The target was a DsbA family protein from Lactobacillaceae: MSLDLSDRDTLTFGDVNAPHEVTVITNMACPFCRKWYENNFDKLKSEVQSGNLLAHFKFLDKDKEDLQDGNLAHEYIDYSNPNQAIEFVKAAFDIQPEWHRLPKPDAEAFLNDHFDIQKVNDIDFLASVKANIEAFGVPSVPTIVYDGDAHSDSNFTLPD

The starting design was a 64-residue minibinder: SYAEYLAEEFGGNVDAAVDFIYDLFGNEETAEERIKELIEALKKHPSPAEAMYEFFEKLAEKYQ

Co-folded model of the target and the binder:
Amino acid sequence: MSLDLSDRDTLTFGDVNAPHEVTVITNMACPFCRKWYENNFDKLKSEVQSGNLLAHFKFLDKDKEDLQDGNLAHEYIDYSNPNQAIEFVKAAFDIQPEWHRLPKPDAEAFLNDHFDIQKVNDIDFLASVKANIEAFGVPSVPTIVYDGDAHSDSNFTLPD
Amino acid sequence: SYAEYLAEEFGGNVDAAVDFIYDLFGNEETAEERIKELIEALKKHPSPAEAMYEFFEKLAEKYQ
């Protein structure tokens, strides 16, 4: 099963002819995902801007009690407006400790108030994204697929 | 695995693992809950490396 990288359910940035390609499979409430983002996002952005990297972001709903607020946050990712969507993701990761463990109604209020943002994805859509990612064989978040090689440990760092 | 990597990285250094946990969560209450779990693993195992491996495996099950 191949990973679906269409713009319908993937945030994509960079030149399609770039010599390197990365897919970041993440959950917005996962602390390991936040740390990977913190350690790697500046490098990812500079490589995209230089034309060396084509980057994809996919958001995986997880059936785990401690990730439910991340599943909630994925309802707000507007794939029709990828630049605004990635700015939301970046800002939410930056302050993840403030919202990722709140009771769901409080996390929803936090996201609405802090970001002035609205839900755009229904449950069936997010379930279809989850099914494709799991059929590809992703066991955990974060998973970084770099040049076709999947890395499911959090210590993978983008090459220089 | 990442759990194996972290257990080797800390090498049984509890203070370093505690610092990592605080940094990972950025939230004192959450970090302290997880640190209690690390302490229980340390009591259970004959070596700190085994305790840290179990702790980080359970952490991955919770969040990854």

The site on the target combined helical residues (Pro31, Phe32, Arg34, Lys35, Asp66, Leu67, Pro97) with loop residues (Cys30, Lys62, Lys64, His100, Arg101, Ser140 to Pro142, Asp153 to Asn155). Binder helices 2 and 4 met target Pro31 and Phe32, helix 3 faced Arg101, and helix 1 lay by Asp153 to Asn155. Every structure and outcome described here was computed, and none was measured.

The first candidate changed glutamate 61 to glutamine in binder helix 4, and the substitution was predicted to be tolerated, with no real gain. Both residues hydrogen-bonded to target Lys64 through the backbone, which may be why the charge mattered little. The starting design was retained.

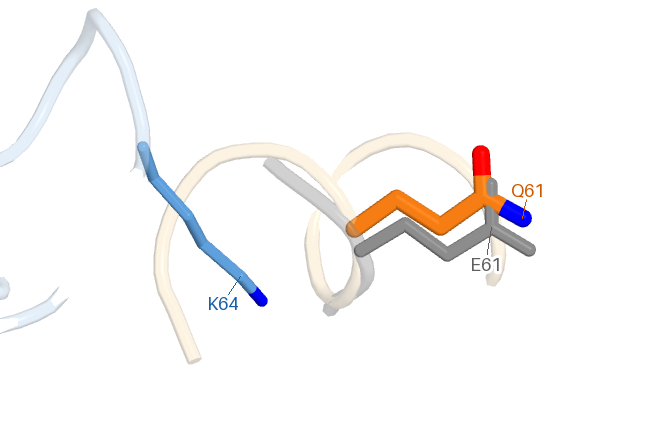
Glutamate 61 to glutamine beside target Lys64, with the old side chain in gray, the new one in orange and target residues in blue. Here and below, any dashes link polar atoms that lie close in one sampled model; the description keeps to bonds found in a majority of the models.

Changing leucine 24 to methionine, in helix 2, ranked worse. Methionine preserved the contacts with target Pro31 and Phe32 and the backbone hydrogen bond to target Arg34, and also reached Lys35. No lost contact explained the result, though branched leucine may have fitted this hydrophobic patch better than a flexible chain.

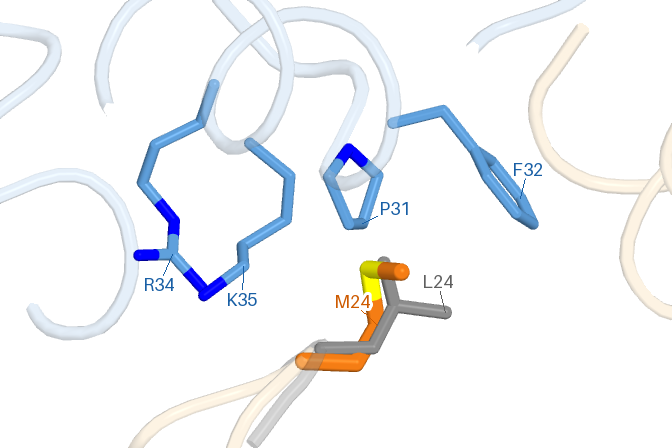
Leucine 24 to methionine, with target Pro31, Phe32, Arg34 and Lys35.

Glutamate 61 to serine and tyrosine 63 to histidine, made together in helix 4, were disfavored by the calculation. Ser61 kept the backbone bond to target Lys64. His63 lay against target Pro31, Phe32 and Asp66 as tyrosine had, adding a hydrogen bond to Asp66. Farther away, however, binder Thr30 and Glu33 let go of target Arg101. Neither substitution could be blamed separately.

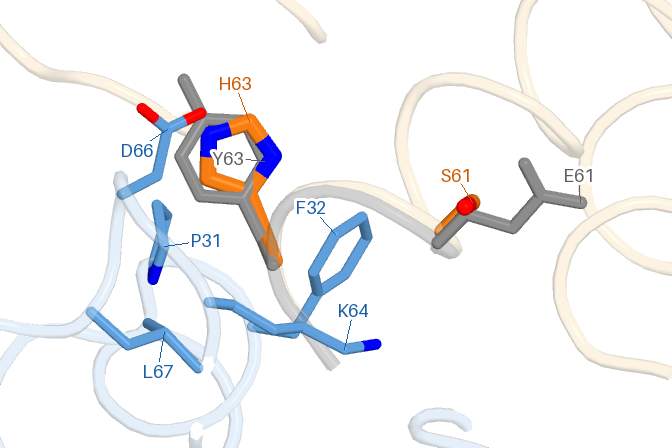
Glutamate 61 to serine and tyrosine 63 to histidine, with target Pro31, Phe32, Lys64, Asp66 and Leu67.

For tyrosine 5 to aspartate, in helix 1, the predicted effect was neutral. Tyrosine's contact with target Asn155 gave way to a carboxylate near the similarly charged Asp153, while binder Tyr2 gained a hydrogen bond to target Ser154. These changes may have offset each other, and the substitution was not kept.

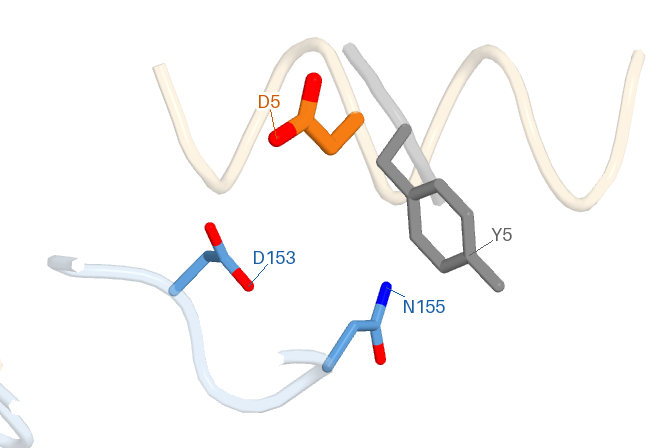
Tyrosine 5 to aspartate, with target Asp153 and Asn155.

The next candidate combined tyrosine 63 to asparagine with glutamine 64 to valine at the binder's C terminus, and predicted affinity decreased. Asn63 still met target Pro31 and Phe32 but no longer Asp66. Val64 touched target Phe32 and Ser140 and kept the backbone pairing with Val141, but lost glutamine's other hydrogen bonds, to target Lys62, Val141 and Ser154. Binder Thr30 and Glu33 again released target Arg101, so several losses could have contributed.

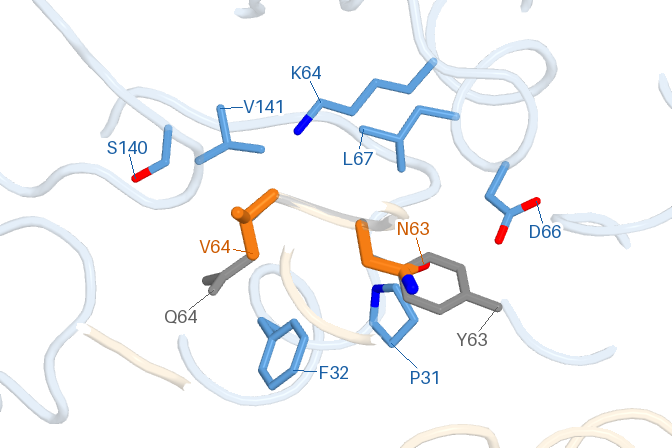
Tyrosine 63 to asparagine and glutamine 64 to valine, with target residues including Pro31, Phe32, Asp66, Ser140 and Val141.

Tyrosine 63 to arginine, on its own, was predicted to be severely damaging. Tyrosine had rested against target Pro31, Phe32 and Asp66, whereas the arginine variant could not be placed reliably on the target, leaving its contacts unknown. A long, charged side chain was plausibly a poor replacement for a ring beside proline and phenylalanine.

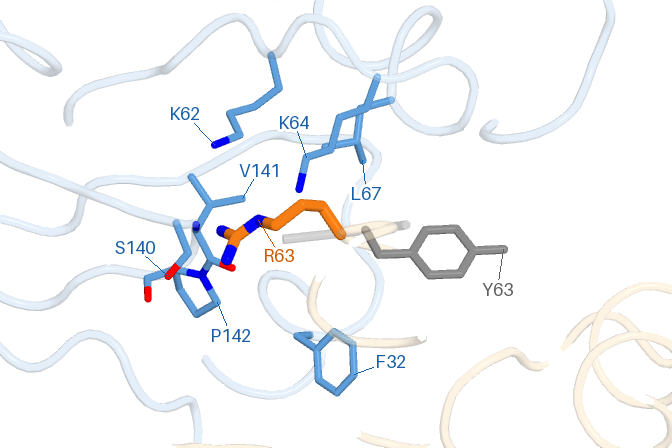
Tyrosine 63 to arginine, laid onto the earlier design's pose, with target residues including Phe32, Lys64, Leu67 and Val141.

Asparagine 27 to proline, in the loop between helices 2 and 3, had a negative predicted effect. Asparagine had grazed target Pro97, and proline made no lasting contact. Binder Leu24 and Phe25 newly reached target Lys35 and His100, respectively, but binder Thr30 lost its hydrogen bond to Arg101. Proline's restricted backbone may have shifted the loop and its neighbors.

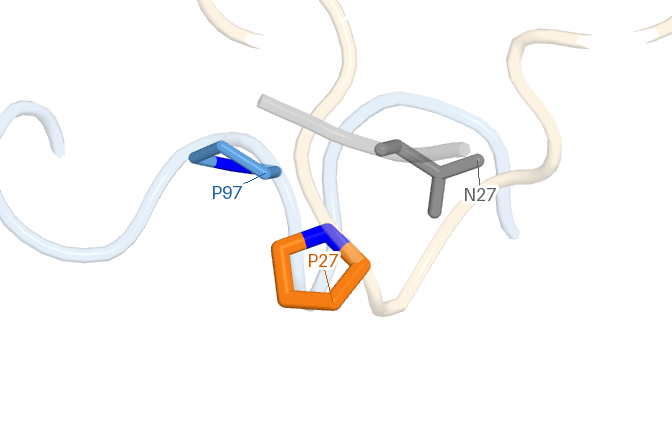
Asparagine 27 to proline, with target Pro97.

With lysine 62 to arginine, in binder helix 4, predicted affinity increased. Both residues formed a salt bridge with target Asp66, so the contacts alone did not account for the gain. Arginine's flat guanidinium group may have paired better with the carboxylate. This candidate became the best design so far.

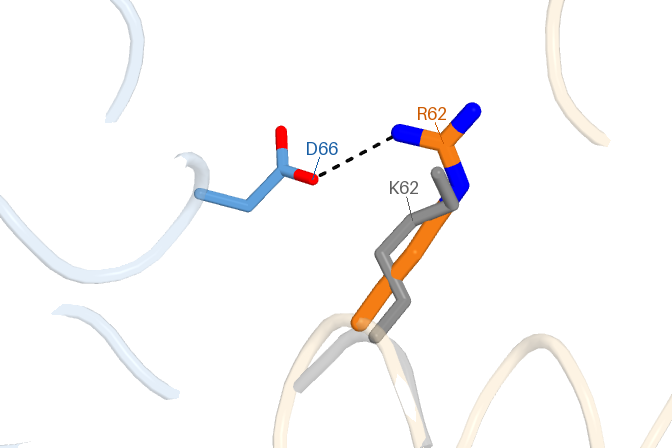
Binder lysine 62 to arginine, with target Asp66.

Threonine 30 to glutamate, in helix 3, was favored by the calculation. Threonine had touched and hydrogen-bonded to target Arg101. Glutamate stayed against that arginine, formed a salt bridge with it and reached target His100 with a hydrogen bond. This combination of charge and reach apparently outweighed the loss of a backbone bond from binder Asp23 to target Arg34. Glu30 was carried forward alongside Arg62.

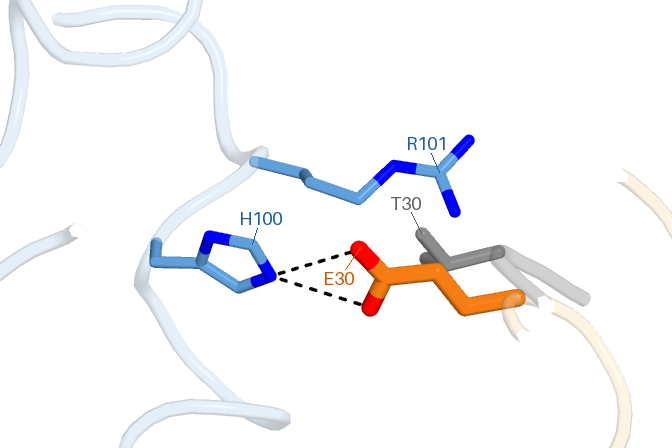
Threonine 30 to glutamate, with target His100 and Arg101.

A candidate with alanine 60 to valine and arginine 62 to valine, both in helix 4, ranked far worse. Val60 only brushed target Phe32 and Lys64, and Val62 touched Asp66 without the salt bridge. Binder Arg34 took up a bridge to Asp66, but binder Phe20 left target Phe32, and Gln64 traded a hydrogen bond to target Val141 for simple contact. The missing charge at 62 was one possible cause, and valine's low helix propensity another.

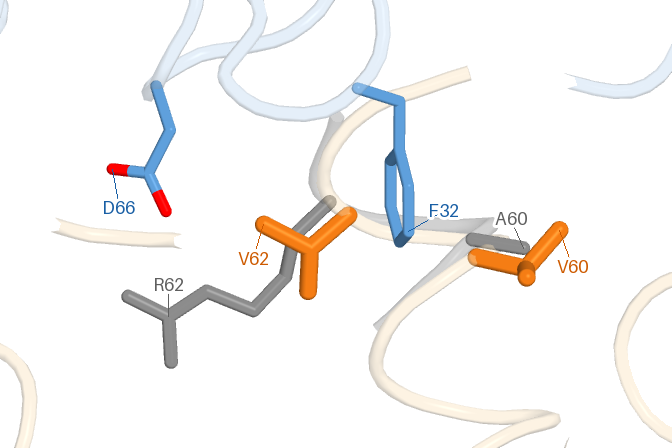
Alanine 60 to valine and arginine 62 to valine, with target Phe32 and Asp66.

In binder helix 3, arginine 34 to phenylalanine was strongly disfavored. The arginine had sat close to target Arg101, an apparent repulsion, and phenylalanine hardly reached that residue. Binder Arg62 now came near Arg101 instead, while Gln64 gained a hydrogen bond to target Ser154. The contacts did not explain so large a drop, but removing a like-charge pair evidently did not guarantee improvement.

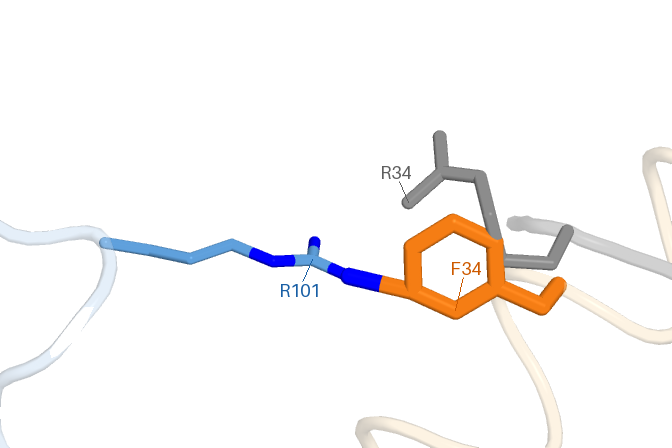
Binder arginine 34 to phenylalanine, with target Arg101.

Phenylalanine 25 to valine in helix 2, paired with glutamate 30 to isoleucine in helix 3, lowered predicted affinity. Val25 lost the contact with target Pro31 and only skimmed target Arg34, Pro97 and His100. Ile30 still touched target Arg101 but could neither bridge to it nor hydrogen-bond to His100. Binder Glu33 also lost its bridge to Arg101, and Arg62 approached that positive charge. Both hydrophobic and polar contacts had suffered, and their shares could not be separated.

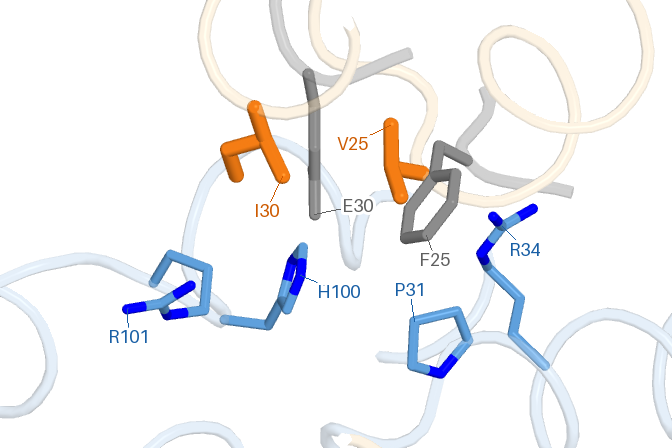
Phenylalanine 25 to valine and glutamate 30 to isoleucine, with target Pro31, Arg34, His100 and Arg101.

When tyrosine 5 to tryptophan in helix 1 accompanied glycine 26 to isoleucine in the loop after helix 2, the predicted effect was negative. Trp5 met target Ser154 and Asn155, as tyrosine did in the best design so far. Ile26 pressed against target Arg34 and Pro97, which glycine had scarcely reached. The added contact thus did not help overall. The turn may have needed glycine's flexibility, but that substitution was not tried alone.

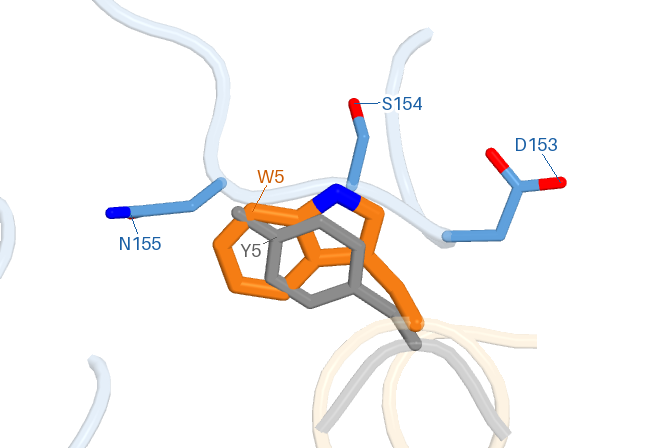
Tyrosine 5 to tryptophan, with target Asp153, Ser154 and Asn155.

Glycine 11 to alanine, in the loop after helix 1, and phenylalanine 25 to leucine, in helix 2, together ranked better. Position 11 had no persistent target contact before or after, and Leu25 retained the contact with target Pro31. Binder Asn27 gained a hydrogen bond to the backbone of target Pro97, while Tyr5 eased away from target Asn155 and Phe20 from Phe32. The loop around Asn27 may have settled more closely, though neither substitution could be credited alone. Both entered the best design so far.

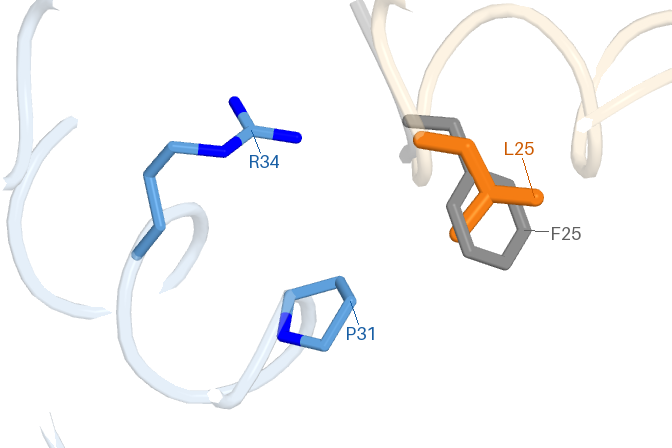
Phenylalanine 25 to leucine, with target Pro31 and Arg34.

The calculation found glutamate 33 to phenylalanine, in helix 3, highly damaging. Glutamate had formed a salt bridge with target Arg101, and phenylalanine found no stable partner on the target. This suggested that Arg101 was best served by acids at both 30 and 33.

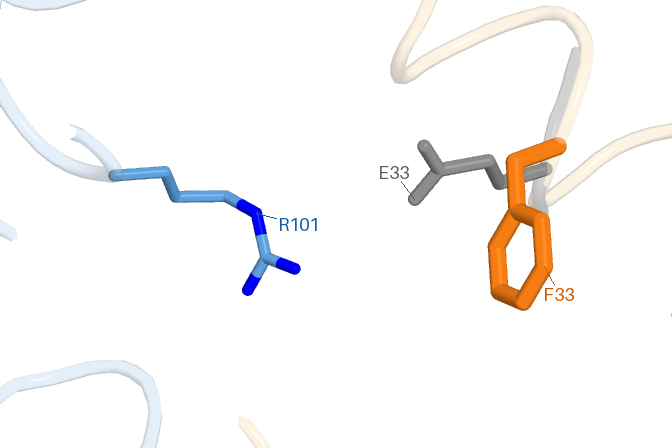
Glutamate 33 to phenylalanine, with target Arg101.

Aspartate 23 to glutamate in helix 2, together with tyrosine 63 to leucine in helix 4, was disfavored. Glu23 maintained the salt bridge with target Lys35, and Leu63 touched target Pro31, Phe32 and Asp66 as before. Binder Leu6 gained contact with Phe32, but Glu33 lost its bridge to target Arg101. That distant loss had also accompanied histidine and asparagine at 63, hinting that tyrosine helped hold the whole binder in position, although each of these candidates carried a second substitution.

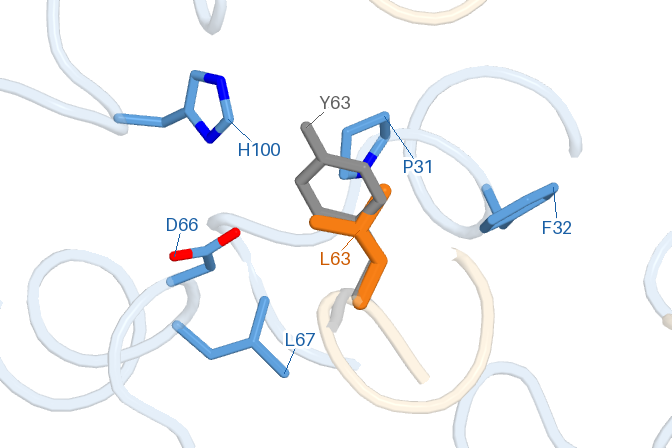
Tyrosine 63 to leucine, with target Pro31, Phe32, Asp66, Leu67 and His100.

For glutamate 30 to aspartate, predicted affinity decreased sharply. The shorter acid kept its contact and salt bridge with target Arg101 and no longer lay near the negative Asp66, but it lost the hydrogen bond to His100. Binder Asn27 also lost its bond to target Pro97. Negative charge alone therefore seemed insufficient without glutamate's length.

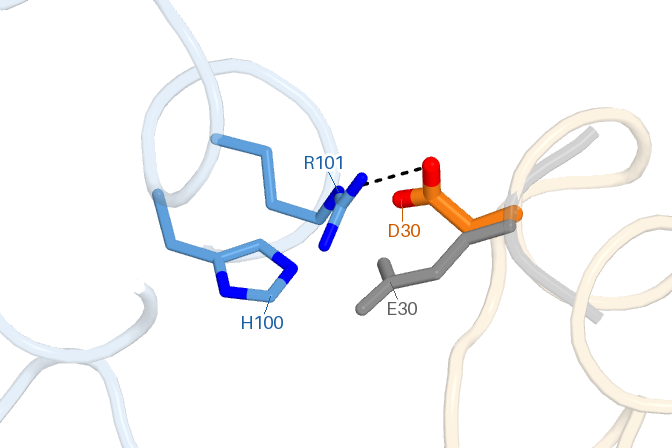
Glutamate 30 to aspartate, with target His100 and Arg101.

Glutamate 30 to alanine ranked worse, by a smaller margin than aspartate had. Alanine touched target Arg101 but offered neither the salt bridge nor the bond to His100. Since it fared better than an acid that kept the bridge, the aspartate may have carried a further cost, perhaps from pulling the nearby loop out of place or from its lower helix propensity.

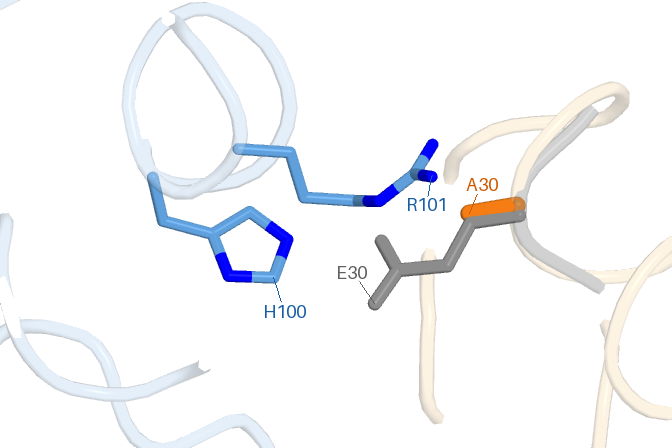
Glutamate 30 to alanine, with target His100 and Arg101.

Tyrosine 5 to phenylalanine left predicted affinity essentially unchanged. Either ring made only glancing contact with target Asn155, so the hydroxyl appeared to contribute little at this edge of the interface. The substitution was not adopted.

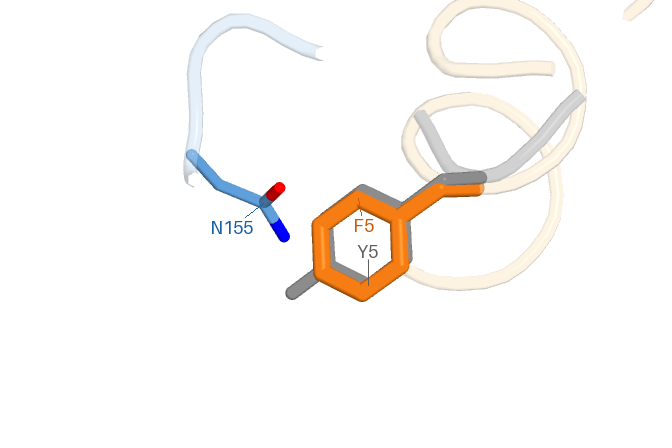
Tyrosine 5 to phenylalanine, with target Asn155.

The best design overall carried glycine 11 to alanine, phenylalanine 25 to leucine, threonine 30 to glutamate and lysine 62 to arginine. It ranked far better than the start, and its interface was predicted with confidence.

Its sequence was: SYAEYLAEEFAGNVDAAVDFIYDLLGNEEEAEERIKELIEALKKHPSPAEAMYEFFEKLAERYQ

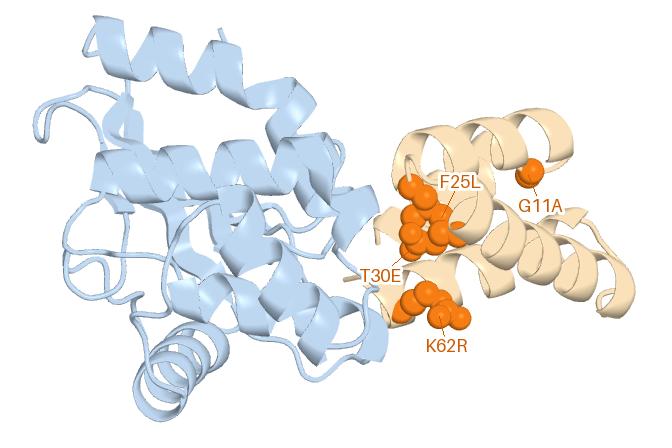
The final complex, with the target in pale blue, the binder in pale orange and side chains that differ from the start as orange spheres.

Taken together, the predictions favored a hydrophobic cover for target Pro31 and Phe32, built from binder Leu24, Leu25, Leu59 and Tyr63, with Tyr2 alongside. Around it they favored matched charges: glutamates at 30 and 33 for target Arg101, the former long enough to reach His100, and arginine at 62 for target Asp66. Binder Asp23 paired with target Lys35, Asn27 bonded to the backbone of Pro97, and the terminal Gln64 hydrogen-bonded to target Lys62, Val141 and Ser154. Binder position 5 accepted aspartate or phenylalanine, and position 61 accepted glutamine.

The predictions argued most strongly against arginine at binder position 63, aspartate at 30, phenylalanine at 33 or 34, and paired valines at 60 and 62. They also disfavored methionine at 24, proline at 27, alanine at 30 and every candidate that gave up Tyr63. Extra contacts alone were a poor guide, and the favored designs held the hydrophobic patch and the salt bridges around it at the same time.